Side-chain changes in a nanobody designed against 6-carboxy-5,6,7,8-tetrahydropterin synthase

The target was the bacterial enzyme 6-carboxy-5,6,7,8-tetrahydropterin synthase, represented by this sequence: MENTMYELMVRSNFAAAHQLREIGGSCEQLHGHTWKVEVFLQGEELEEKGILMDFRKVRSIVKKRIDKLDHHYLNDVLEGMNPTTENLARYLFEKLQESICSEGAKLSKIRVWESDDACVSYEKPYLVSGISYLEKKKKKKKA

The site considered here comprised target residues Leu78, Asn87, Arg90, Tyr91, Glu94, Lys95 and Glu98 in helices, and Arg21, Glu79, Gly80, Met81 and Asn82 in loops.

The binder was a 113-residue nanobody (VHH), which began as: EVQLVESGGGVVQPGGSLRLSCVASRITFRLVWMAWYRQTPGNQRDWLATIDSGRNTLYADSVKGRFTVSRDNAKNTVYLQMNSLRPEDTALYYCRDLIHEYWGQGTLVTVSS

Computed backbone of the complex, before any changes:
């Protein structure tokens, strides 16, 4: 009854400046980061070639989106959004979700590092048939 | 097709107030970020305010303290409450799905004596 999952991850980075609004202090001044982005796909079934999705195809899709941010002022690229790490992670999730098309793999998480030791993840977990079963199993234990 | 329909524009005196509405259809409204823009003839559309899916708000400096954005997810509607209106607020006002980049058709606000 338990389903197994494959998880694919590709990593990319970019350099960009941003200026945070309404947070106060030094964060409201212009400053730059080397941003690291981790893109996670999940799926239960492999394609005929035994892969979840071609790494090169995933990297190409991710690069296309990341290139729009690289060496730019994020406040201009993300107009109308305070370009926090949280909002950047969600923005990337929604945009990459539009671009990633696969029968067996779905975008599950975006993780964005603003420094070597601080990151934010935005996720919509892959819904599998086993999730429903585990929830029902938990309810039966309470009975 | 996604549709965003603005309403509530009109003629108002300086110092007056108006509330604009934008009704969305064919969209999962509770998940989208909604923004208001305005445009004067011959100029680009200017961003004014954003409300995200968690109801966090952000305002352009030119309208902060005078304009308030809000949303009613049950009605698929975002609002812009405009107070202390000035003649320079005269413009065509648009709502936008900021993530998926859909626009409404606009509603005209005229502030004049």
């Amino acid at each position: 009854m338990e389903n197994t999952m494959y998880e694919l991850m590709v990593r990319s980075n970019f350099a960009a400046a941003h200026q945070l609004r309404e947070i106060g202090g030094s964060c409201e001044q212009l400053h730059g980061h080397t941003w690291k982005v981790e893109v996670f796909l999940q799926g239960e079934e492999l394609e005929e070639k035994g892969i979840l999705m071609d790494f090169r195809k995933v990297r190409s899709i991710v690069k296309k989106r990341i290139d729009k941010l690289d060496h730019h002022y994020l406040n201009d690229v993300l107009e109308g959004m305070n370009p926090t790490t949280e909002n950047l992670a969600r923005y990337l999730f929604e945009k990459l979700q539009e671009s990633i098309c696969s029968e067996g793999a779905k975008l599950s998480k975006i993780r964005v590092w603003e420094s070597d030791d601080a990151c934010v993840s935005y996720e919509k977990p892959y819904l599998v048939s086993g999730i429903s079963y585990l929830e029902k199993k938990k309810k039966k234990k309470k009975a | 097709e996604v549709q965003l329909v603005e309403s509530g524009g009109g003629v108002v005196q300086p110092g007056g107030s108006l509330r604009l509405s934008c009704v969305a259809s064919r969209i999962t409204f509770r998940l989208v970020w909604m923004a208001w823009y305005r445009q004067t003839p011959g100029n680009q559309r200017d961003w004014l305010a954003t409300i995200d899916s968690g109801r966090n708000t952000l305002y352009a400096d030119s309208v902060k303290g005078r304009f308030t954005v809000s949303r009613d997810n049950a009605k698929n509607t975002v609002y812009l409450q405009m107070n202390s209106l000035r003649p320079e607020d005269t413009a065509l006002y648009y709502c936008r799905d900021l993530i998926h980049e859909y626009w409404g058709q606009g509603t005209l606000v005229t502030v004049s004596s």

Residues were numbered sequentially along each chain, not by an antibody scheme. All structures were predicted, and each effect on binding was a computational judgement of the modelled interface, not a measurement. Each design was made from, and compared with, the parent sequence, meaning the best binder up to that point.

1. The change L98D replaced a hydrophobic CDR3 residue with a short acidic one. The starting nanobody could not be placed reliably on the target, so neither Leu98 nor any of its other residues had assignable contacts. Given L98D, the model expected diminished binding. The position of this design was also uncertain, which left the loss unexplained.

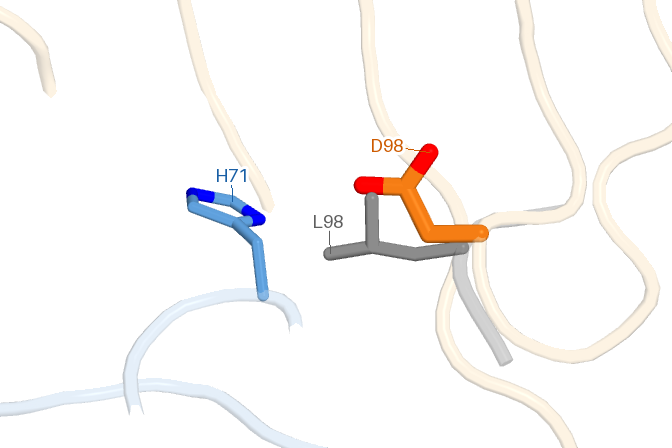
L98D near target His71, with the parent laid onto the new pose; close-ups show the old side chain in gray, the new one in orange and target residues in blue. In every panel, a dashed line is a polar contact in that particular model; the text goes by what most predictions agree on, which may be fewer bonds.

2. In CDR2, Y59R exchanged an aromatic ring for a long, positively charged side chain. When binding was evaluated, the change was predicted to hurt it. No dependable complex emerged to show why.

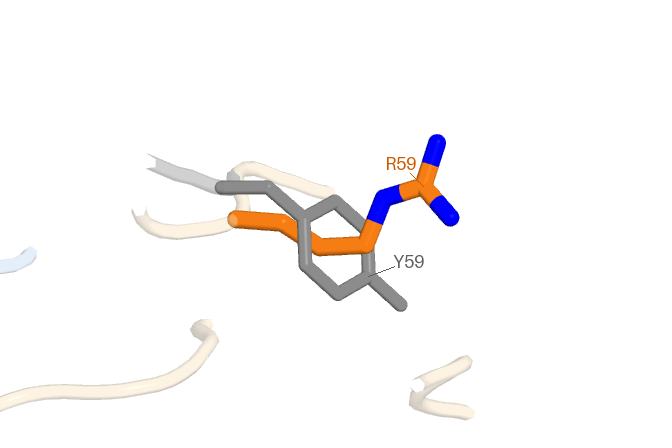
Y59R, with no target residue close enough to be drawn.

3. Y59K put lysine, with its flexible chain and terminal amine, at the same position. Following this change, the target was predicted to be bound less well than by the parent sequence. Contacts again could not be assigned, although neither basic residue had been a useful substitute for the binder's Tyr59.

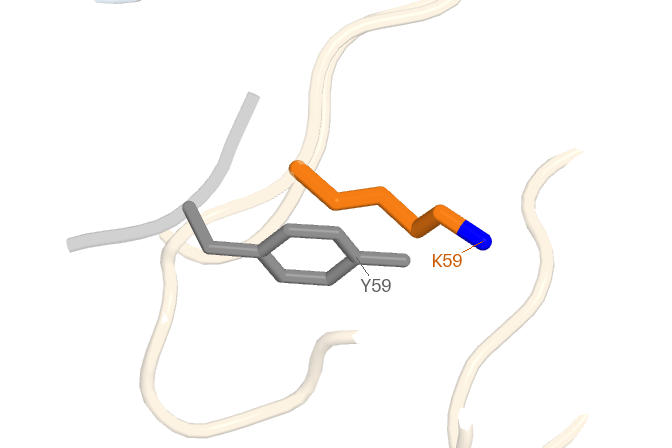
Y59K, with no target residue within drawing range.

4. This design combined L31R, which added a positive charge to CDR1, with S53T, which added a methyl group in CDR2. Swapping in the pair left a weaker predicted binder. Its placement stayed unresolved, and the effects of the two changes could not be separated.

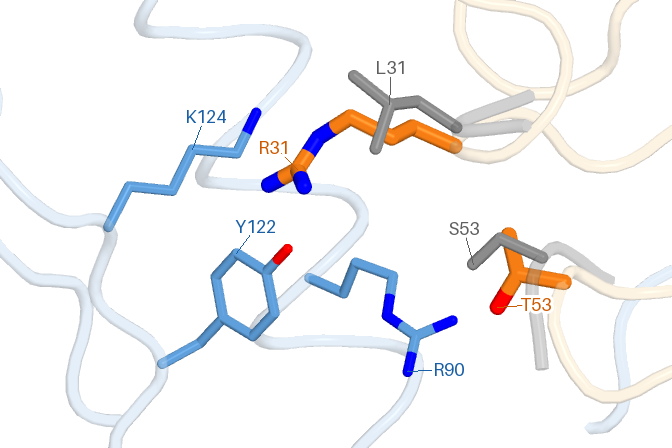
L31R and S53T, shown with target Arg90, Tyr122 and Lys124.

5. L98R placed a long basic side chain in CDR3. Given this change, binding was expected to decline. There was no trustworthy interface to interpret, but a charge of either sign at binder position 98 had now fared worse than leucine.

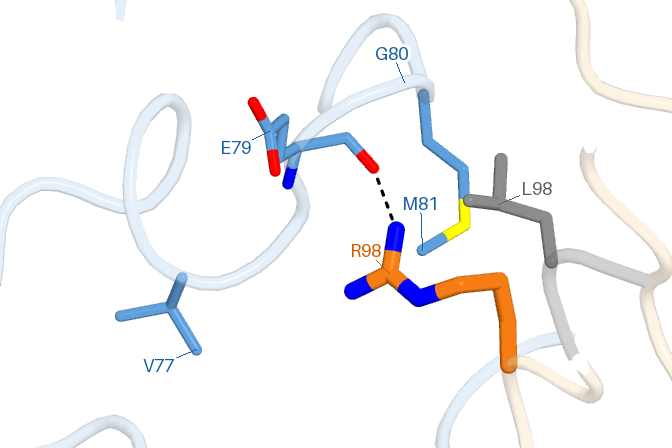
L98R, shown with target Val77, Glu79, Gly80 and Met81.

6. Y59H introduced a smaller, more polar ring in CDR2, while E101K reversed a charge in CDR3. Evaluated together, the changes hurt modelled binding. With no settled orientation on the target, the loss could not be traced to a contact or to either change.

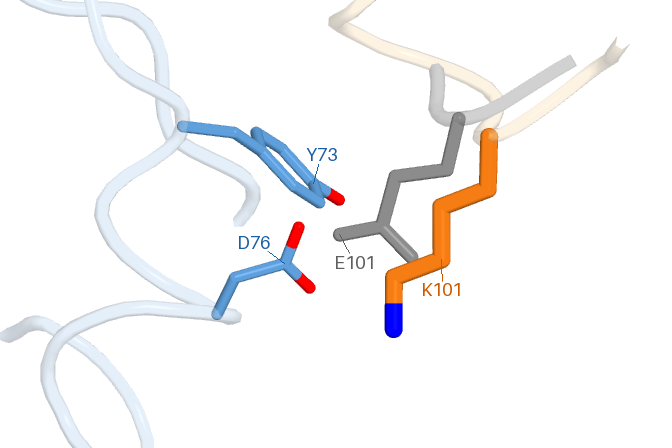
E101K near target Tyr73 and Asp76, with the parent superimposed on the new pose.

7. T50L removed a hydroxyl group from CDR2, and L98F brought an aromatic ring into CDR3. Following these changes, the nanobody was expected to hold the target less well than the parent sequence did. The added hydrophobic surface yielded no well-defined complex, and the cause of the decline remained unknown.

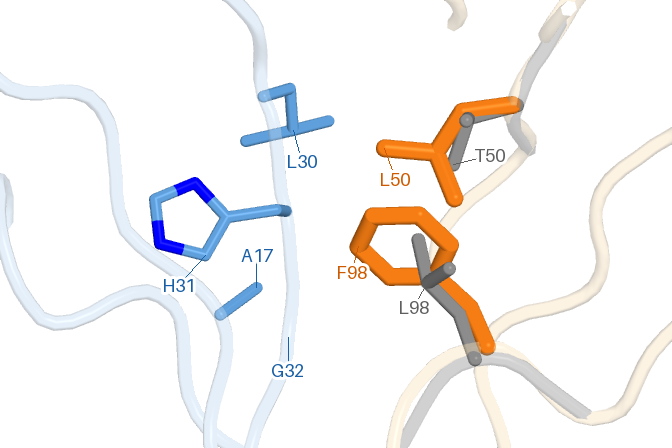
L98F and T50L near target Ala17, Leu30, His31 and Gly32, with the parent laid onto the new pose.

8. I99H replaced a branched aliphatic residue in CDR3 with a polar imidazole. Swapping in histidine made the nanobody a weaker binder in the prediction. A preference for a hydrophobic residue here was possible, but the structure was too uncertain to confirm it.

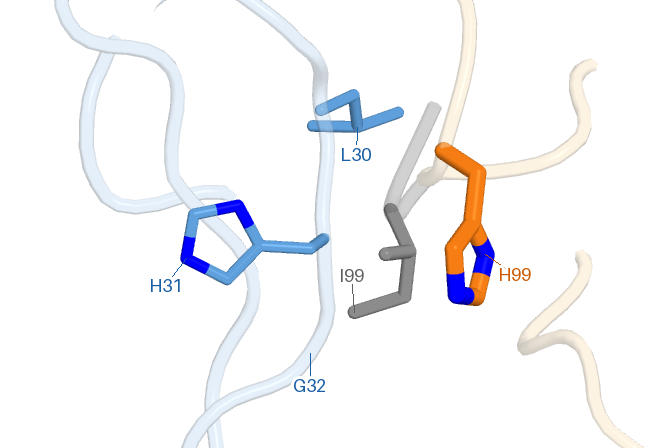
I99H near target Leu30, His31 and Gly32, with the parent superimposed on the new pose.

9. W33E exchanged a large indole in CDR1 for an acidic side chain. Given W33E, the model anticipated poorer binding, and the starting nanobody remained the parent sequence. Loss of aromatic surface may have mattered, although no contacts could be established.

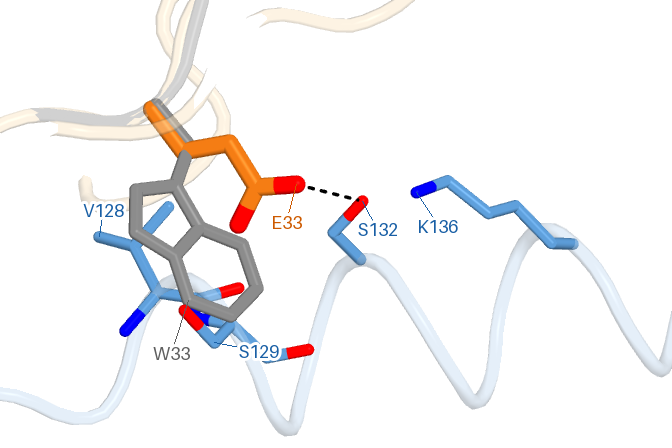
W33E near target Val128, Ser129, Ser132 and Lys136, with the parent laid onto the new pose.

10. In CDR1, F29S replaced an aromatic residue with a small polar one, and V32I lengthened a branched side chain by one carbon. On evaluation, the pair helped predicted binding greatly, and this design became the parent sequence. The nanobody now adopted a well-defined position. Its Ile32 lay against target Arg90 and Glu94, whereas Ser29 made no consistent contact. Isoleucine may have fitted the aliphatic stems of these charged residues, one helical turn apart, while serine may have altered the shape of the loop. Neither change was tested alone, so the gain belonged to the pair.

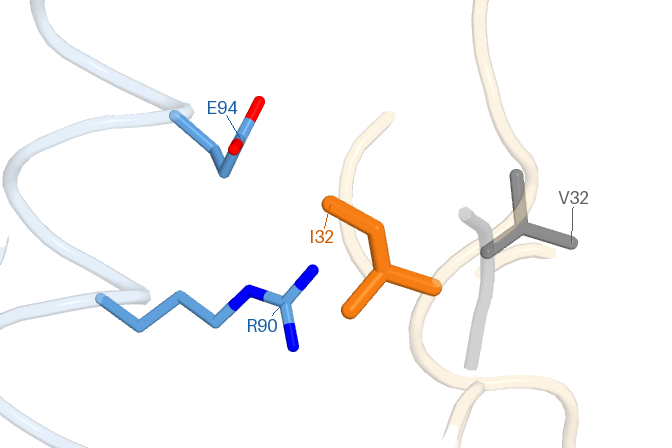
V32I, shown with target Arg90 and Glu94.

11. L58N put an amide in place of the CDR2 leucine that rested against target Met81 and Asn82. Following this change, the target was predicted to be bound far less well than by the parent sequence. The nanobody no longer had a reliable placement. Because asparagine is close to leucine in shape, the result suggested that this part of the target loop needed a nonpolar partner.

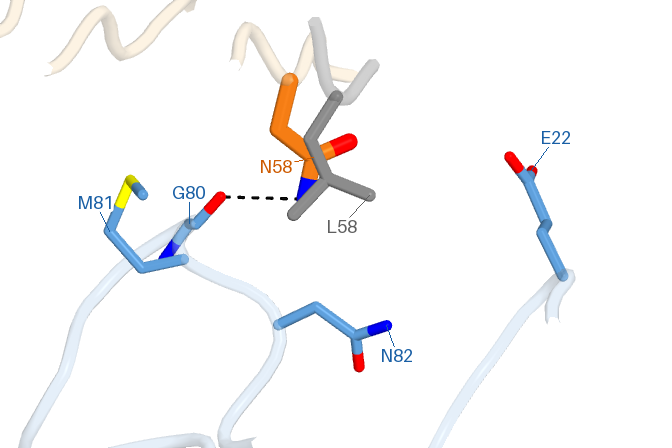
L58N, shown with target Glu22, Gly80, Met81 and Asn82.

12. E101Y substituted a neutral aromatic residue for the CDR3 glutamate that formed a salt bridge with target Lys95. Swapping in tyrosine left a much weaker predicted binder, whose orientation could not be established. Loss of the charge pair was the likeliest reason, although the bulk of the ring could also have contributed.

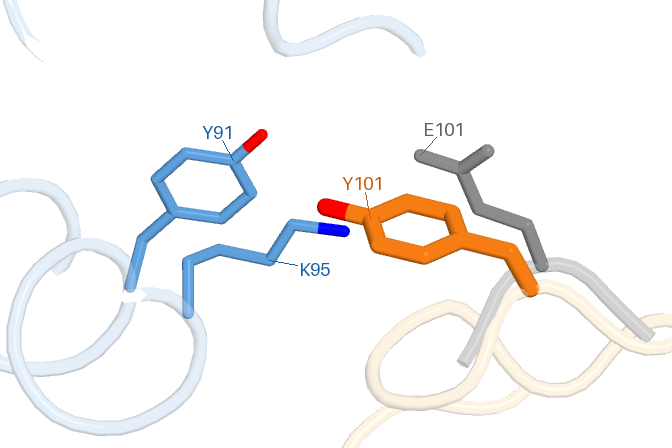
E101Y near target Tyr91 and Lys95, with the variant laid onto the parent's pose.

13. L98W enlarged the CDR3 leucine, which in the parent sequence touched target Gly80. Given L98W, the model expected improved binding, and the change was carried forward. Trp98 packed against target Leu78, Glu79, Gly80, Met81 and Tyr91 and formed a hydrogen bond to the Glu79 backbone. A hydrogen bond from binder Tyr37 to target Glu79 was lost, but the broad indole, spanning loop and helix, apparently more than compensated. Aspartate and arginine lack such a large nonpolar face, and phenylalanine has a smaller ring with no hydrogen-bond donor. Those residues had been tried on the starting nanobody, however, and phenylalanine only alongside T50L, so the comparison was indirect.

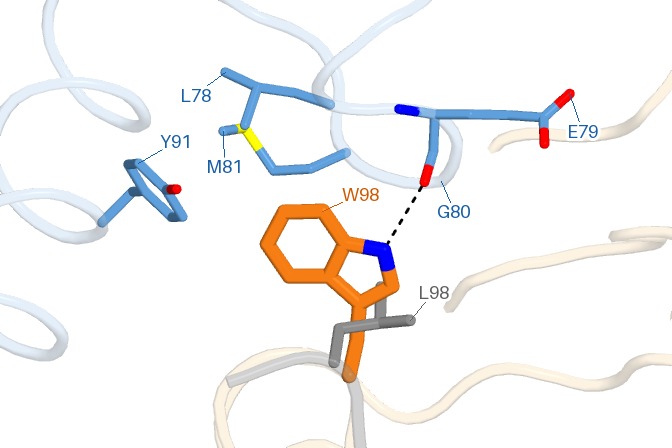
L98W, shown with target Leu78, Glu79, Gly80, Met81 and Tyr91.

14. S53K and L58Q were made together in CDR2, where Ser53 only grazed target Arg90 and Leu58 lay against target Gly80, Met81 and Asn82. Binding was evaluated for the pair, which hurt it severely in the model. No dependable interface remained. Lysine may have been repelled by target Arg90, and glutamine may have weakened nonpolar packing as asparagine seemed to in design 11, but their shares of the loss were unknown.

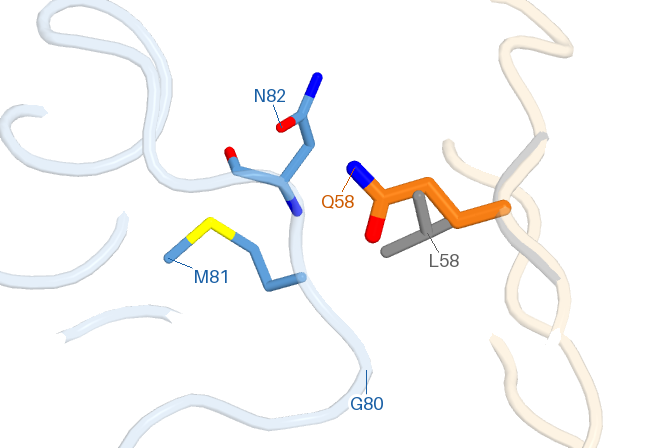
L58Q near target Gly80, Met81 and Asn82, with the variant superimposed on the parent's pose.

15. S53D placed a carboxylate at the CDR2 position where serine made glancing contact with target Arg90. Following this change, the target was predicted to be bound better, and the design became the parent sequence. Asp53 formed a salt bridge with target Arg90, so the gain probably came from turning a marginal contact into a charge pair. Neither threonine nor lysine, each tried earlier with a second change, could have supplied that negative charge.

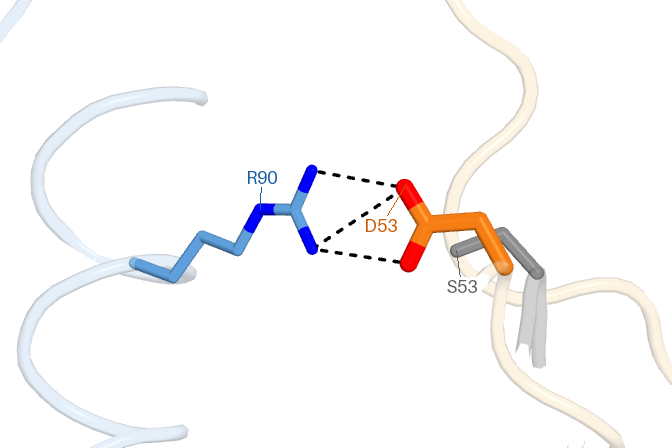
S53D, shown with target Arg90.

16. T50Y and Y59W enlarged two CDR2 residues. Thr50 sat against target Gly80 and hydrogen-bonded to its backbone, while Tyr59 had no persistent contact with the target. Swapping in both left a far weaker predicted binder that could not be positioned with confidence. Tyrosine at position 50 was plausibly too large to preserve the close approach to the target backbone, although an effect of Trp59 could not be excluded.

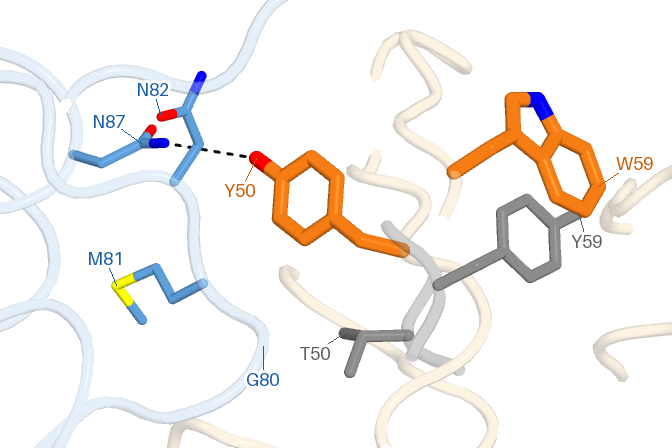
T50Y and Y59W, shown with target Gly80, Met81, Asn82 and Asn87.

17. W98I and I99W transposed two neighbouring CDR3 residues. Trp98 covered target Leu78 to Met81 and Tyr91 and bonded to the Glu79 backbone. Ile99 packed against target Tyr91, Glu94 and Lys95, with a hydrogen bond from its backbone to Lys95. Given the exchange, the model expected greatly diminished binding, and no reliable complex was obtained. Since the composition was unchanged, the location of each shape appeared to matter more than overall hydrophobicity.

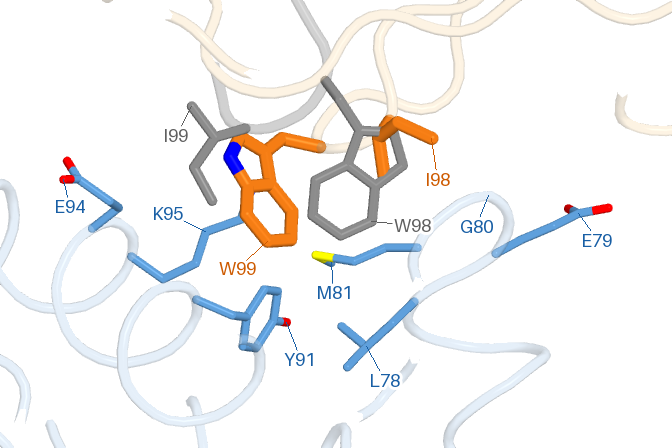
W98I and I99W, shown with target Leu78, Glu79, Gly80, Met81, Tyr91, Glu94 and Lys95.

The best design overall was design 15, which carried F29S, V32I, S53D and L98W: EVQLVESGGGVVQPGGSLRLSCVASRITSRLIWMAWYRQTPGNQRDWLATIDDGRNTLYADSVKGRFTVSRDNAKNTVYLQMNSLRPEDTALYYCRDWIHEYWGQGTLVTVSS

Its interface was modelled with confidence, and its predicted binding was far better than that of the starting nanobody.

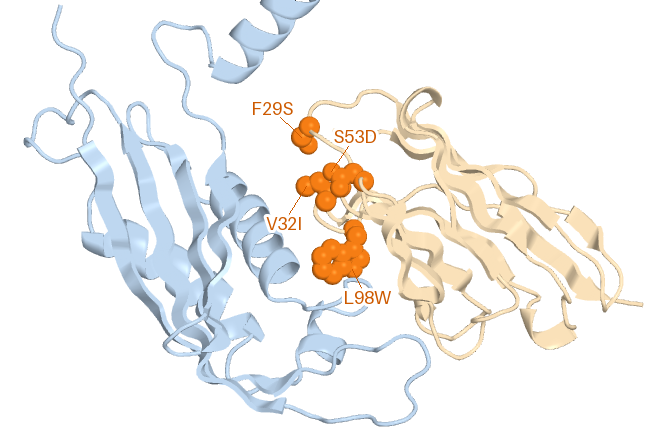
The whole final complex, with the target in pale blue, the binder in pale orange and the side chains that differ from the start as orange spheres.

Taken together, the predictions favored a binder that enclosed the target loop from Glu79 to Asn82 with nonpolar side chains and hydrogen-bonded to its backbone. On the binder, this meant a large indole at position 98, a small hydroxyl-bearing residue at 50 and leucine at 58, with framework Trp47 also resting on target Glu79 and Gly80. Along the adjacent target helix, binder Ile32 and Ile99 supplied branched aliphatic packing, and binder Trp33 bridged target Met81, Asn87, Arg90 and Tyr91. The roles of positions 32, 33, 47, 50 and 99 were less certain, since none was changed alone in a well-defined complex.

The predictions also favored acidic residues at binder positions 53 and 101, opposite target Arg90 and Lys95, respectively. Binder Arg30 remained close to the like charge of target Arg90, a possible liability that went untested. The model disfavored a polar amide at position 58 and loss of the acid at 101 and, on the evidence of paired changes only, a positive charge at 53, a bulky residue at 50, and reversal of the tryptophan and isoleucine at 98 and 99.